How does a small protein grip a surface where greasy side chains lie among charged ones? That was the problem posed by the C-terminal domain of glutathione S-transferase U23 from Arabidopsis thaliana. A binder had to cover aliphatic and aromatic patches while accommodating the lysines, arginines and aspartates around them.

The target sequence was: DPYQRAQARFWADYIDKKTYVPCKALWSESGEKQEAAKIEFIEVLKTLDSELGDKYYFGGNEFGLVDIAFIGFYSWFRTYEEVANLSIVLEFPKLMAWAQRCLKRESVAKALPDSDKVLKS

The starting minibinder, 87 residues long, was: MFSEILDILESDESLSEKRRRIRRIKEAARGSREAGFIAHDLGLGAIYLRERYGGRGDPEMDDFIDDVESLARELYEDRAARRRRAQ

Here is the predicted structure of the unmutated complex.
């Protein structure tokens, strides 16, 4: 479906552009800039939580491009919780459940690194 | 950067050209502050390819998917080794 494909590409681009900067800033900045990065990341989480809604995957019943773009950041959630005093599990239970579903897929399990390697970036 | 990687993967270029471009991205990232994020994005590329094209009777494509996974892993491992030496 071309319409659904275009929407998926929009959200994948959104994630790519909106999460990379705050993730990088979290480790390279401090003070006000680090706090701004935390706030920006939380807004991305709120936006994606709303977009997920009650769906199994962002693509509905099928694992799609938006799921792929966002599941990579699951490896970074631990880093954010430790550095930025976030509790993603408590604030975003639907996203956490979604992440566990994604991690059960062979493609995801084969491709994602150990979270320790990501944390030591 | 995932958007850029995805554009390469979806292009009409041959797998040989795609492999060359992806390898160039990986090599340019070595030693940079962005190496971890680029390795991450390459891994997402491998997920995309495997979900969409993997295991469908095309060994050339399956080999390409494995190569993208390996390039991501190599970049992560190179980064980890560099960080150990810096400590």
């Amino acid at each position: 479906d071309p319409y659904q494909r275009a929407q998926a590409r929009f959200w994948a681009d959104y994630i790519d552009k909106k999460t990379y900067v705050p993730c990088k800033a979290l480790w390279s900045e401090s003070g006000e800039k680090q706090e701004a990065a935390k706030i920006e990341f939380i807004e991305v989480l709120k936006t994606l939580d709303s977009e997920l809604g009650d769906k199994y995957y962002f693509g509905g019943n099928e694992f799609g491009l938006v799921d792929i773009a966002f599941i990579g950041f699951y490896s970074w959630f631990r880093t954010y919780e430790e550095v930025a005093n976030l509790s993603i599990v408590l604030e975003f239970p639907k996203l956490m459940a979604w992440a566990q579903r994604c991690l059960k897929r062979e493609s995801v399990a084969k491709a994602l690194p150990d979270s320790d390697k990501v944390l030591k970036s | 950067m995932f958007s850029e990687i995805l554009d390469i993967l979806e292009s009409d270029e041959s797998l040989s050209e795609k492999r060359r471009r992806i390898r160039r991205i990986k090599e340019a990232a070595r030693g940079s502050r962005e190496a971890g994020f680029i390795a991450h994005d390459l891994g997402l590329g491998a997920i995309y390819l495997r979900e969409r094209y993997g295991g469908r009777g095309d060994p050339e494509m399956d080999d390409f998917i494995d190569d993208v996974e390996s390039l991501a892993r190599e970049l992560y491992e190179d980064r980890a080794a560099r960080r150990r030496r810096a400590q």

Its first helix met the target's R9, D13 and D16, its third lay across Y20, I68 and G72, and its fourth reached P113 and S121. All structures and binding effects here were computed rather than measured, and may be mistaken. Each variant was built on, and compared with, the best design so far, the incumbent.

The first variant was H40K/R79W. In binder helix 3, H40 hydrogen-bonded to the backbone of target G72; in helix 4, R79 did likewise with target S121. The way I saw it, the pair was a predicted gain for binding, and it became the incumbent. K40 lay against the target's G72 and F73, and W79 against its W27, W76 and S121. Covering more aromatic surface probably helped, though neither replacement could be credited alone.

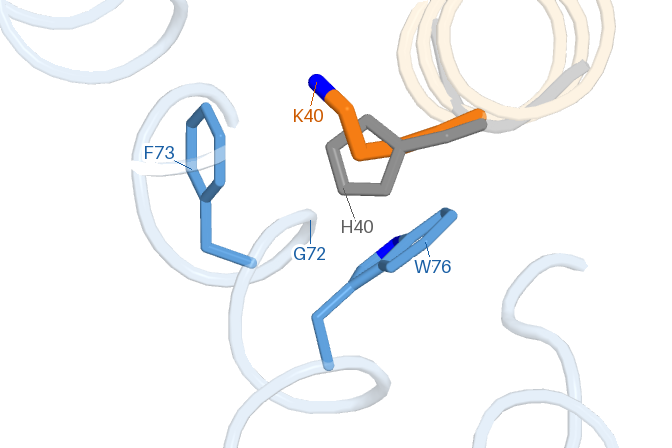
H40K is shown near target G72, F73 and W76, with the old side chain gray, the new one orange and target residues blue. Here and below, any dashes link polar atoms that lie close in one sampled model; the description keeps to bonds found in a majority of the models.

Next came G43A, at a helix 3 glycine that grazed target A111. As far as predicted binding went, it was neutral, and was not kept. The new methyl group rested on A111, apparently adding too little to matter.

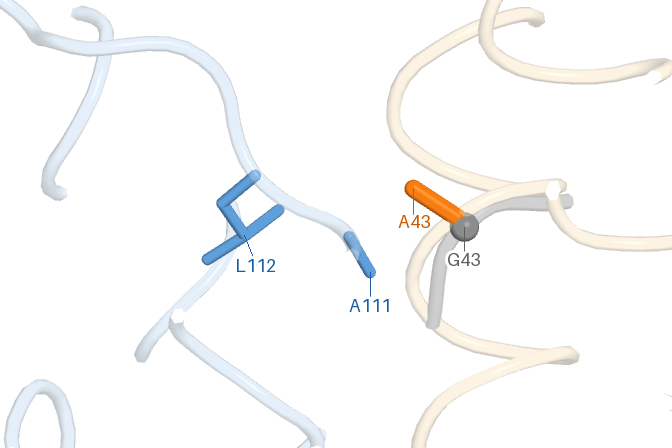
G43A is shown beside target A111 and L112.

R83L replaced a helix 4 arginine that touched target W27 and hydrogen-bonded to the S121 backbone. With this modification, predicted affinity fell. Leucine retained only contact with S121, suggesting that arginine's reach or hydrogen bonding was useful.

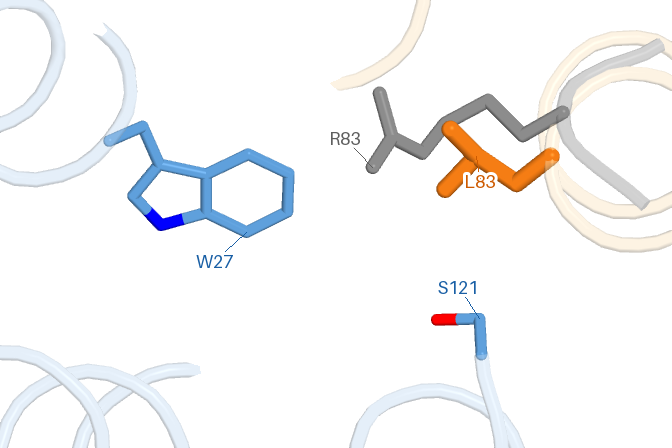
R83L is shown with target W27 and S121.

F37L changed a helix 3 ring nestled among the target's Y20, C23, K24 and W76. The modelled interaction was undisturbed, and the incumbent stayed. Leucine kept those neighbors except C23, so a smaller hydrophobic group seemed sufficient.

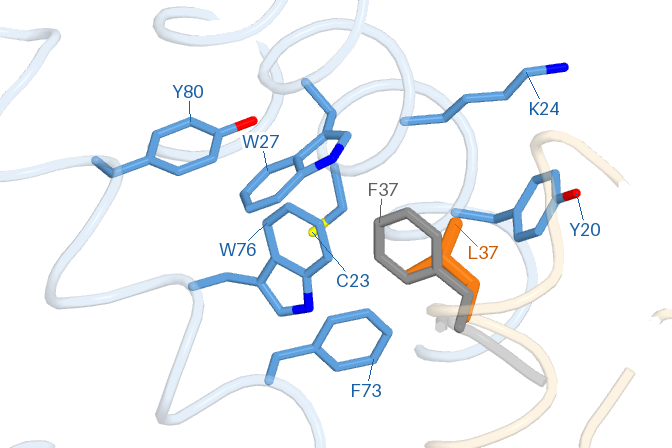
F37L is shown among target residues including Y20, C23, K24 and W76.

In F2L/K40M/R52D, binder F2 of helix 1 had touched target L65, I68 and A69, with a backbone hydrogen bond to D16. Binder K40 had met target G72 and F73, while R52 in helix 3 had no lasting partner. The thing to know about this set was that it weakened the predicted interaction. L2 touched only target A12, M40 met target G72, W76, L112 and P113, and D52 stayed unengaged. Losing the phenylalanine's hydrophobic seat was a plausible cause, but was not isolated.

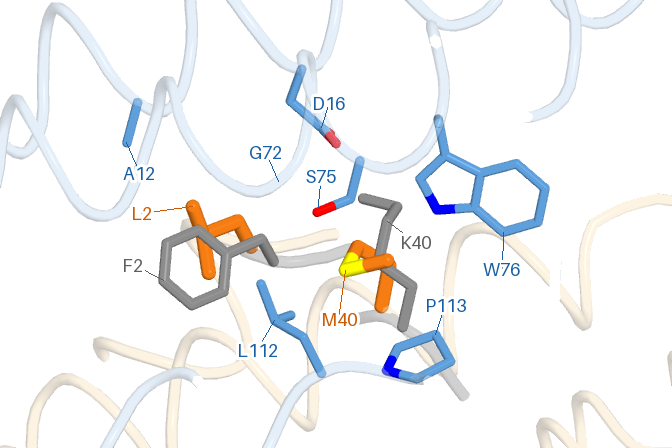
K40M and F2L are shown with target residues including A12, D16, G72, W76 and P113.

S3K replaced a helix 1 serine hydrogen-bonded to the target's R9, D13 and D16. To my eye, it was a non-event for predicted binding, and serine stayed. Lysine found no steady partner despite the nearby aspartates. The contacts did not explain why losing those bonds cost so little.

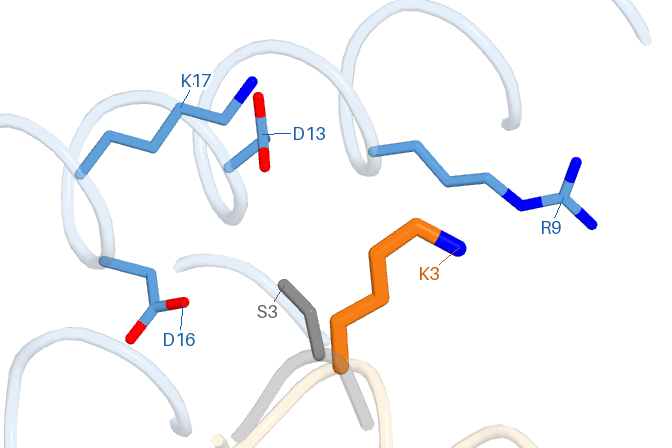
S3K is shown near target R9, D13, D16 and K17.

R83S changed the binder arginine that spanned target W27 and S121. For binding the target, it was predicted to be detrimental. Serine touched S121 but lost W27 and the backbone hydrogen bond. Since leucine had done the same, insufficient reach looked a likelier explanation than polarity.

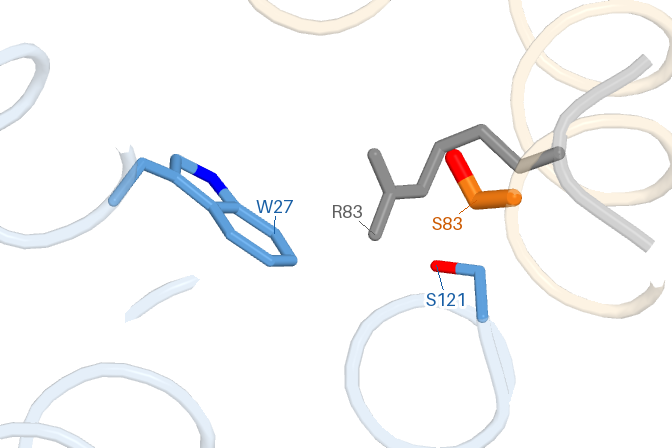
R83S is shown with target W27 and S121.

E34Y replaced a helix 3 glutamate that formed a salt bridge with target K24. Through this change, predicted affinity rose slightly, giving a new incumbent. Tyrosine lay against the target's K24, W27 and S28 and hydrogen-bonded to S28, perhaps just outweighing the lost charge pair.

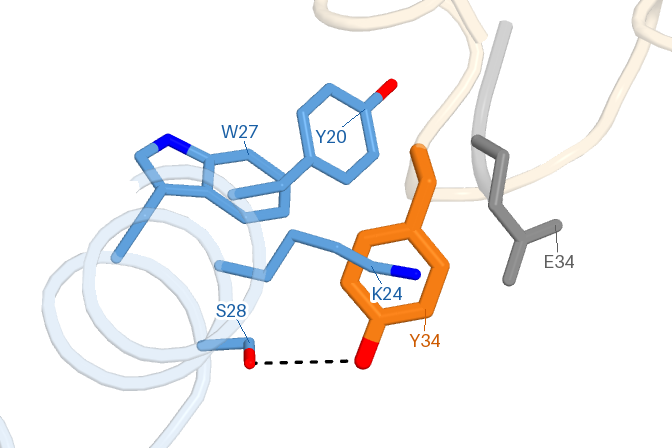
E34Y is shown beside target Y20, K24, W27 and S28.

G43A was then tried on this background, where the glycine still skimmed target A111. The computed interaction was essentially undisturbed, and glycine remained. Alanine again met A111, while binder Y34 and Y76 lost hydrogen bonds, possibly offsetting any benefit.

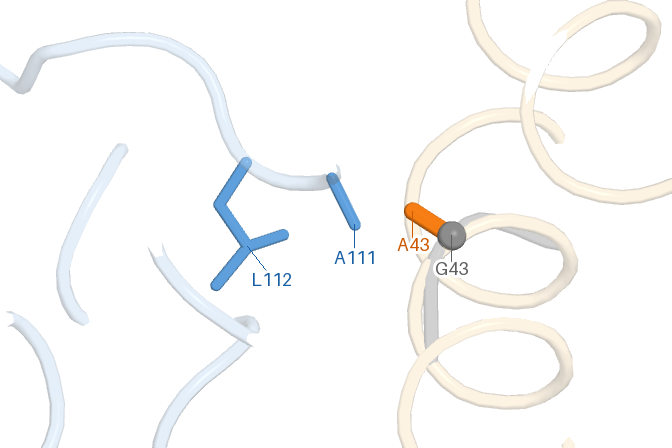
G43A is shown next to target A111 and L112.

Y34E/Y76F/D78E reverted the tyrosine beside target K24, W27 and S28 and altered helix 4. There, binder Y76 had touched target P113, K117 and V118, hydrogen-bonding to S121 and the K117 and V118 backbones; binder D78 had no stable contact. The thing to know was that this combination strengthened the predicted interaction, and it became the incumbent. E34 regained its salt bridge, F76 kept the ring's neighbors without the hydrogen bonds, and E78 remained unengaged. Binder K40 also reached target W76, and binder E77 settled against target K117. Perhaps the hydroxyl at position 76 had not repaid the cost of shedding water, but that replacement was never tested alone.

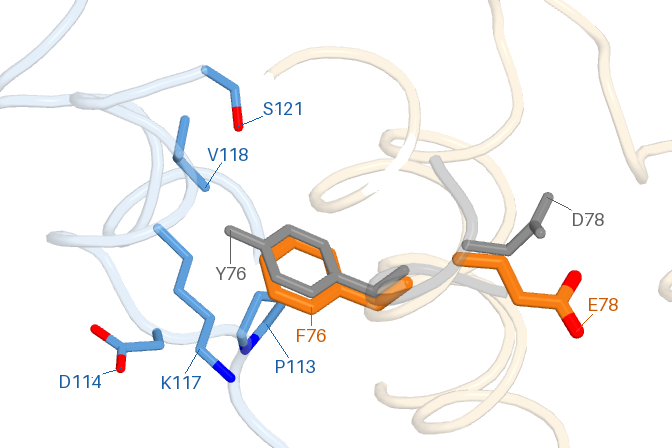
Y76F and D78E are shown with target P113, D114, K117, V118 and S121.

In M1H/I47V, the binder's terminal M1 had made a backbone hydrogen bond to target D16, and I47 in helix 3 had touched target F63, I68, S107, V108 and A111. As I read it, this was a non-event for predicted binding, and neither was kept. H1 found target Y20 while V47 lost A111, changes that may have been minor or offsetting.

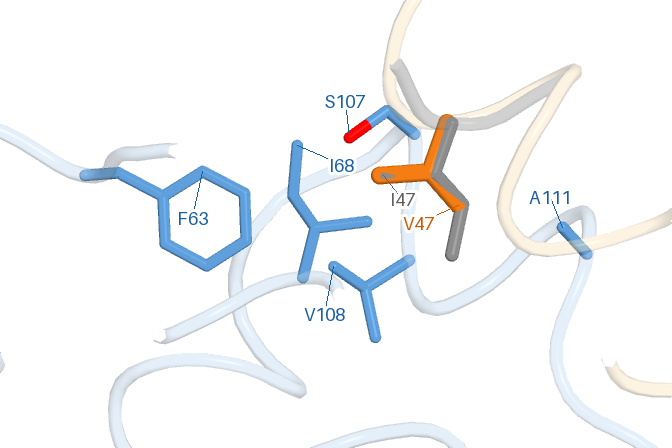
I47V is shown among target F63, I68, S107, V108 and A111.

S3M/G43A/L44F changed the serine bonded to target R9, D13 and D16, the glycine near target A111, and a helix 3 leucine seated on target I68, A69 and G72. As far as predicted binding went, it was severely detrimental. M3 lay along target R9, A12, D13 and D16 without hydrogen bonds, A43 met A111, and F44 traded I68 for target F73. Because G43A and S3K had been tolerated, I suspected the bulky ring, though methionine or the combination could have been responsible.

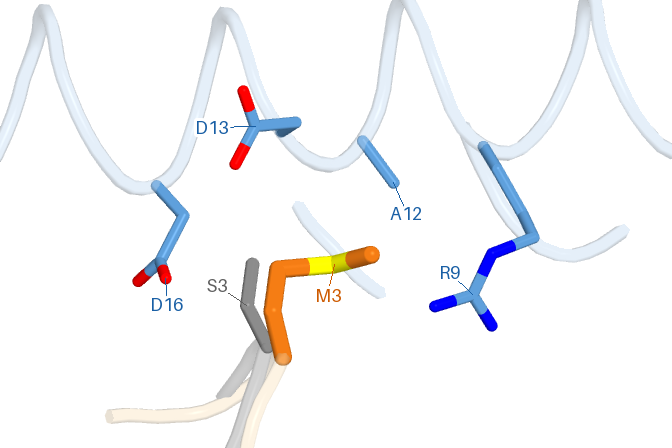
S3M is shown beside target R9, A12, D13 and D16.

Y48V replaced a helix 3 tyrosine resting on target L65 and I68. With the binder so modified, predicted affinity held steady, and the incumbent stayed. Valine kept only I68, suggesting that this position's contact with L65 was dispensable.

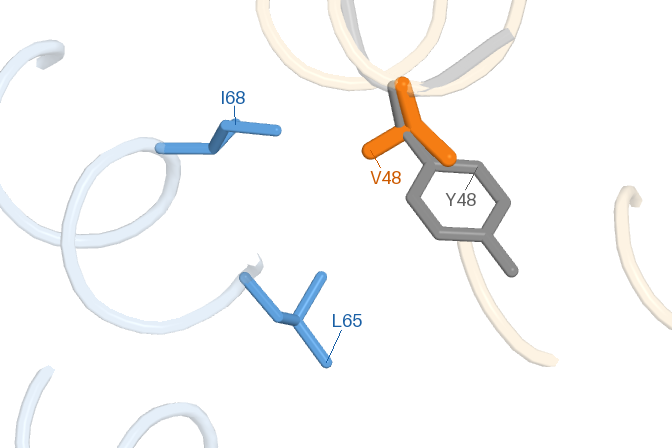
Y48V is shown with target L65 and I68.

S3Y/L44Q again changed the serine at target R9, D13 and D16 and the leucine at target I68, A69 and G72. The pair left the modelled interaction undisturbed and was not adopted. Y3 only brushed the serine's partners, while Q44 kept all of leucine's. Position 44 therefore seemed more sensitive to shape than to polarity.

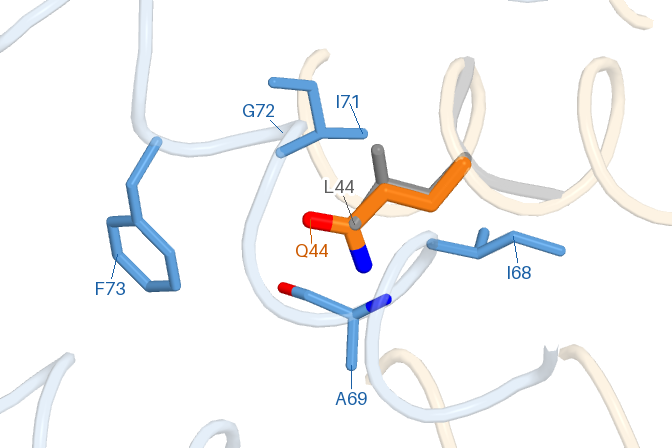
L44Q is shown near target I68, A69, I71, G72 and F73.

W79Y replaced the helix 4 tryptophan, which by then leaned only on target W27. What mattered about it was that it weakened the predicted interaction. Tyrosine hydrogen-bonded to W27 instead, apparently a poor substitute for the indole's broad nonpolar face.

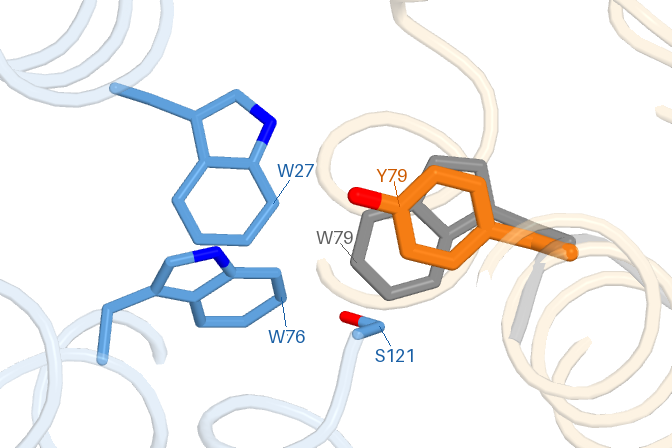
W79Y is shown with target W27, W76 and S121.

In G36L/G43A/Q87R, two helix 3 glycines and the binder's terminal glutamine had only glancing contact with target W76, A111 and S121, respectively. The way I saw it, this was a predicted loss for binding. L36 met target W27 and W76, A43 met A111, and R87 hydrogen-bonded to the target's K120 backbone, while binder M1 and S3 lost hydrogen bonds. Leucine may have nudged the binder out of position, but the cause was unresolved.

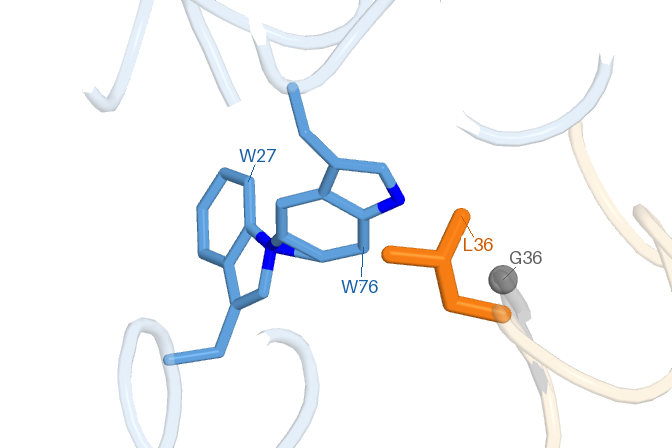
G36L is shown beside target W27 and W76.

The best design thus carried H40K/Y76F/D78E/R79W, with E34 restored. It was predicted to bind far better than the start, through a confidently modelled interface.

Its sequence was: MFSEILDILESDESLSEKRRRIRRIKEAARGSREAGFIAKDLGLGAIYLRERYGGRGDPEMDDFIDDVESLARELFEEWAARRRRAQ

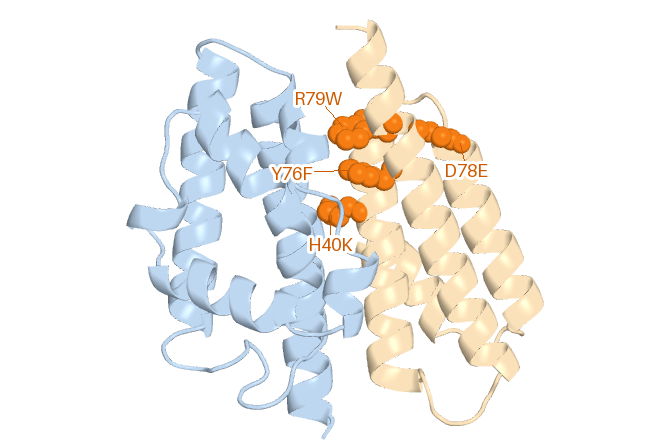
The whole final complex is shown with the target pale blue, the binder pale orange and side chains that differ from the start as orange spheres.

So what did this target want? The predictions favored a binder whose F2, L44 and I47 covered the hydrophobic patch around target I68, with F37 and K40 against the target's aromatics, and acidic D7, E10, E34 and E51 paired with target R9, K24 and R105. On helix 4, they favored tryptophan at 79 and a long arginine at 83, both reaching target W27. Phenylalanine at 76 suited the target's P113, K117 and V118, although, like K40, it arrived in company.

Smaller hydrophobic residues were tolerated at binder positions 37, 47 and 48, as was losing the hydrogen bonds of S3, while alanine at 43 bought nothing. The predictions argued against shortening 83 or putting tyrosine at 79 and, less certainly, against shrinking F2 or adding bulk at 36 and 44.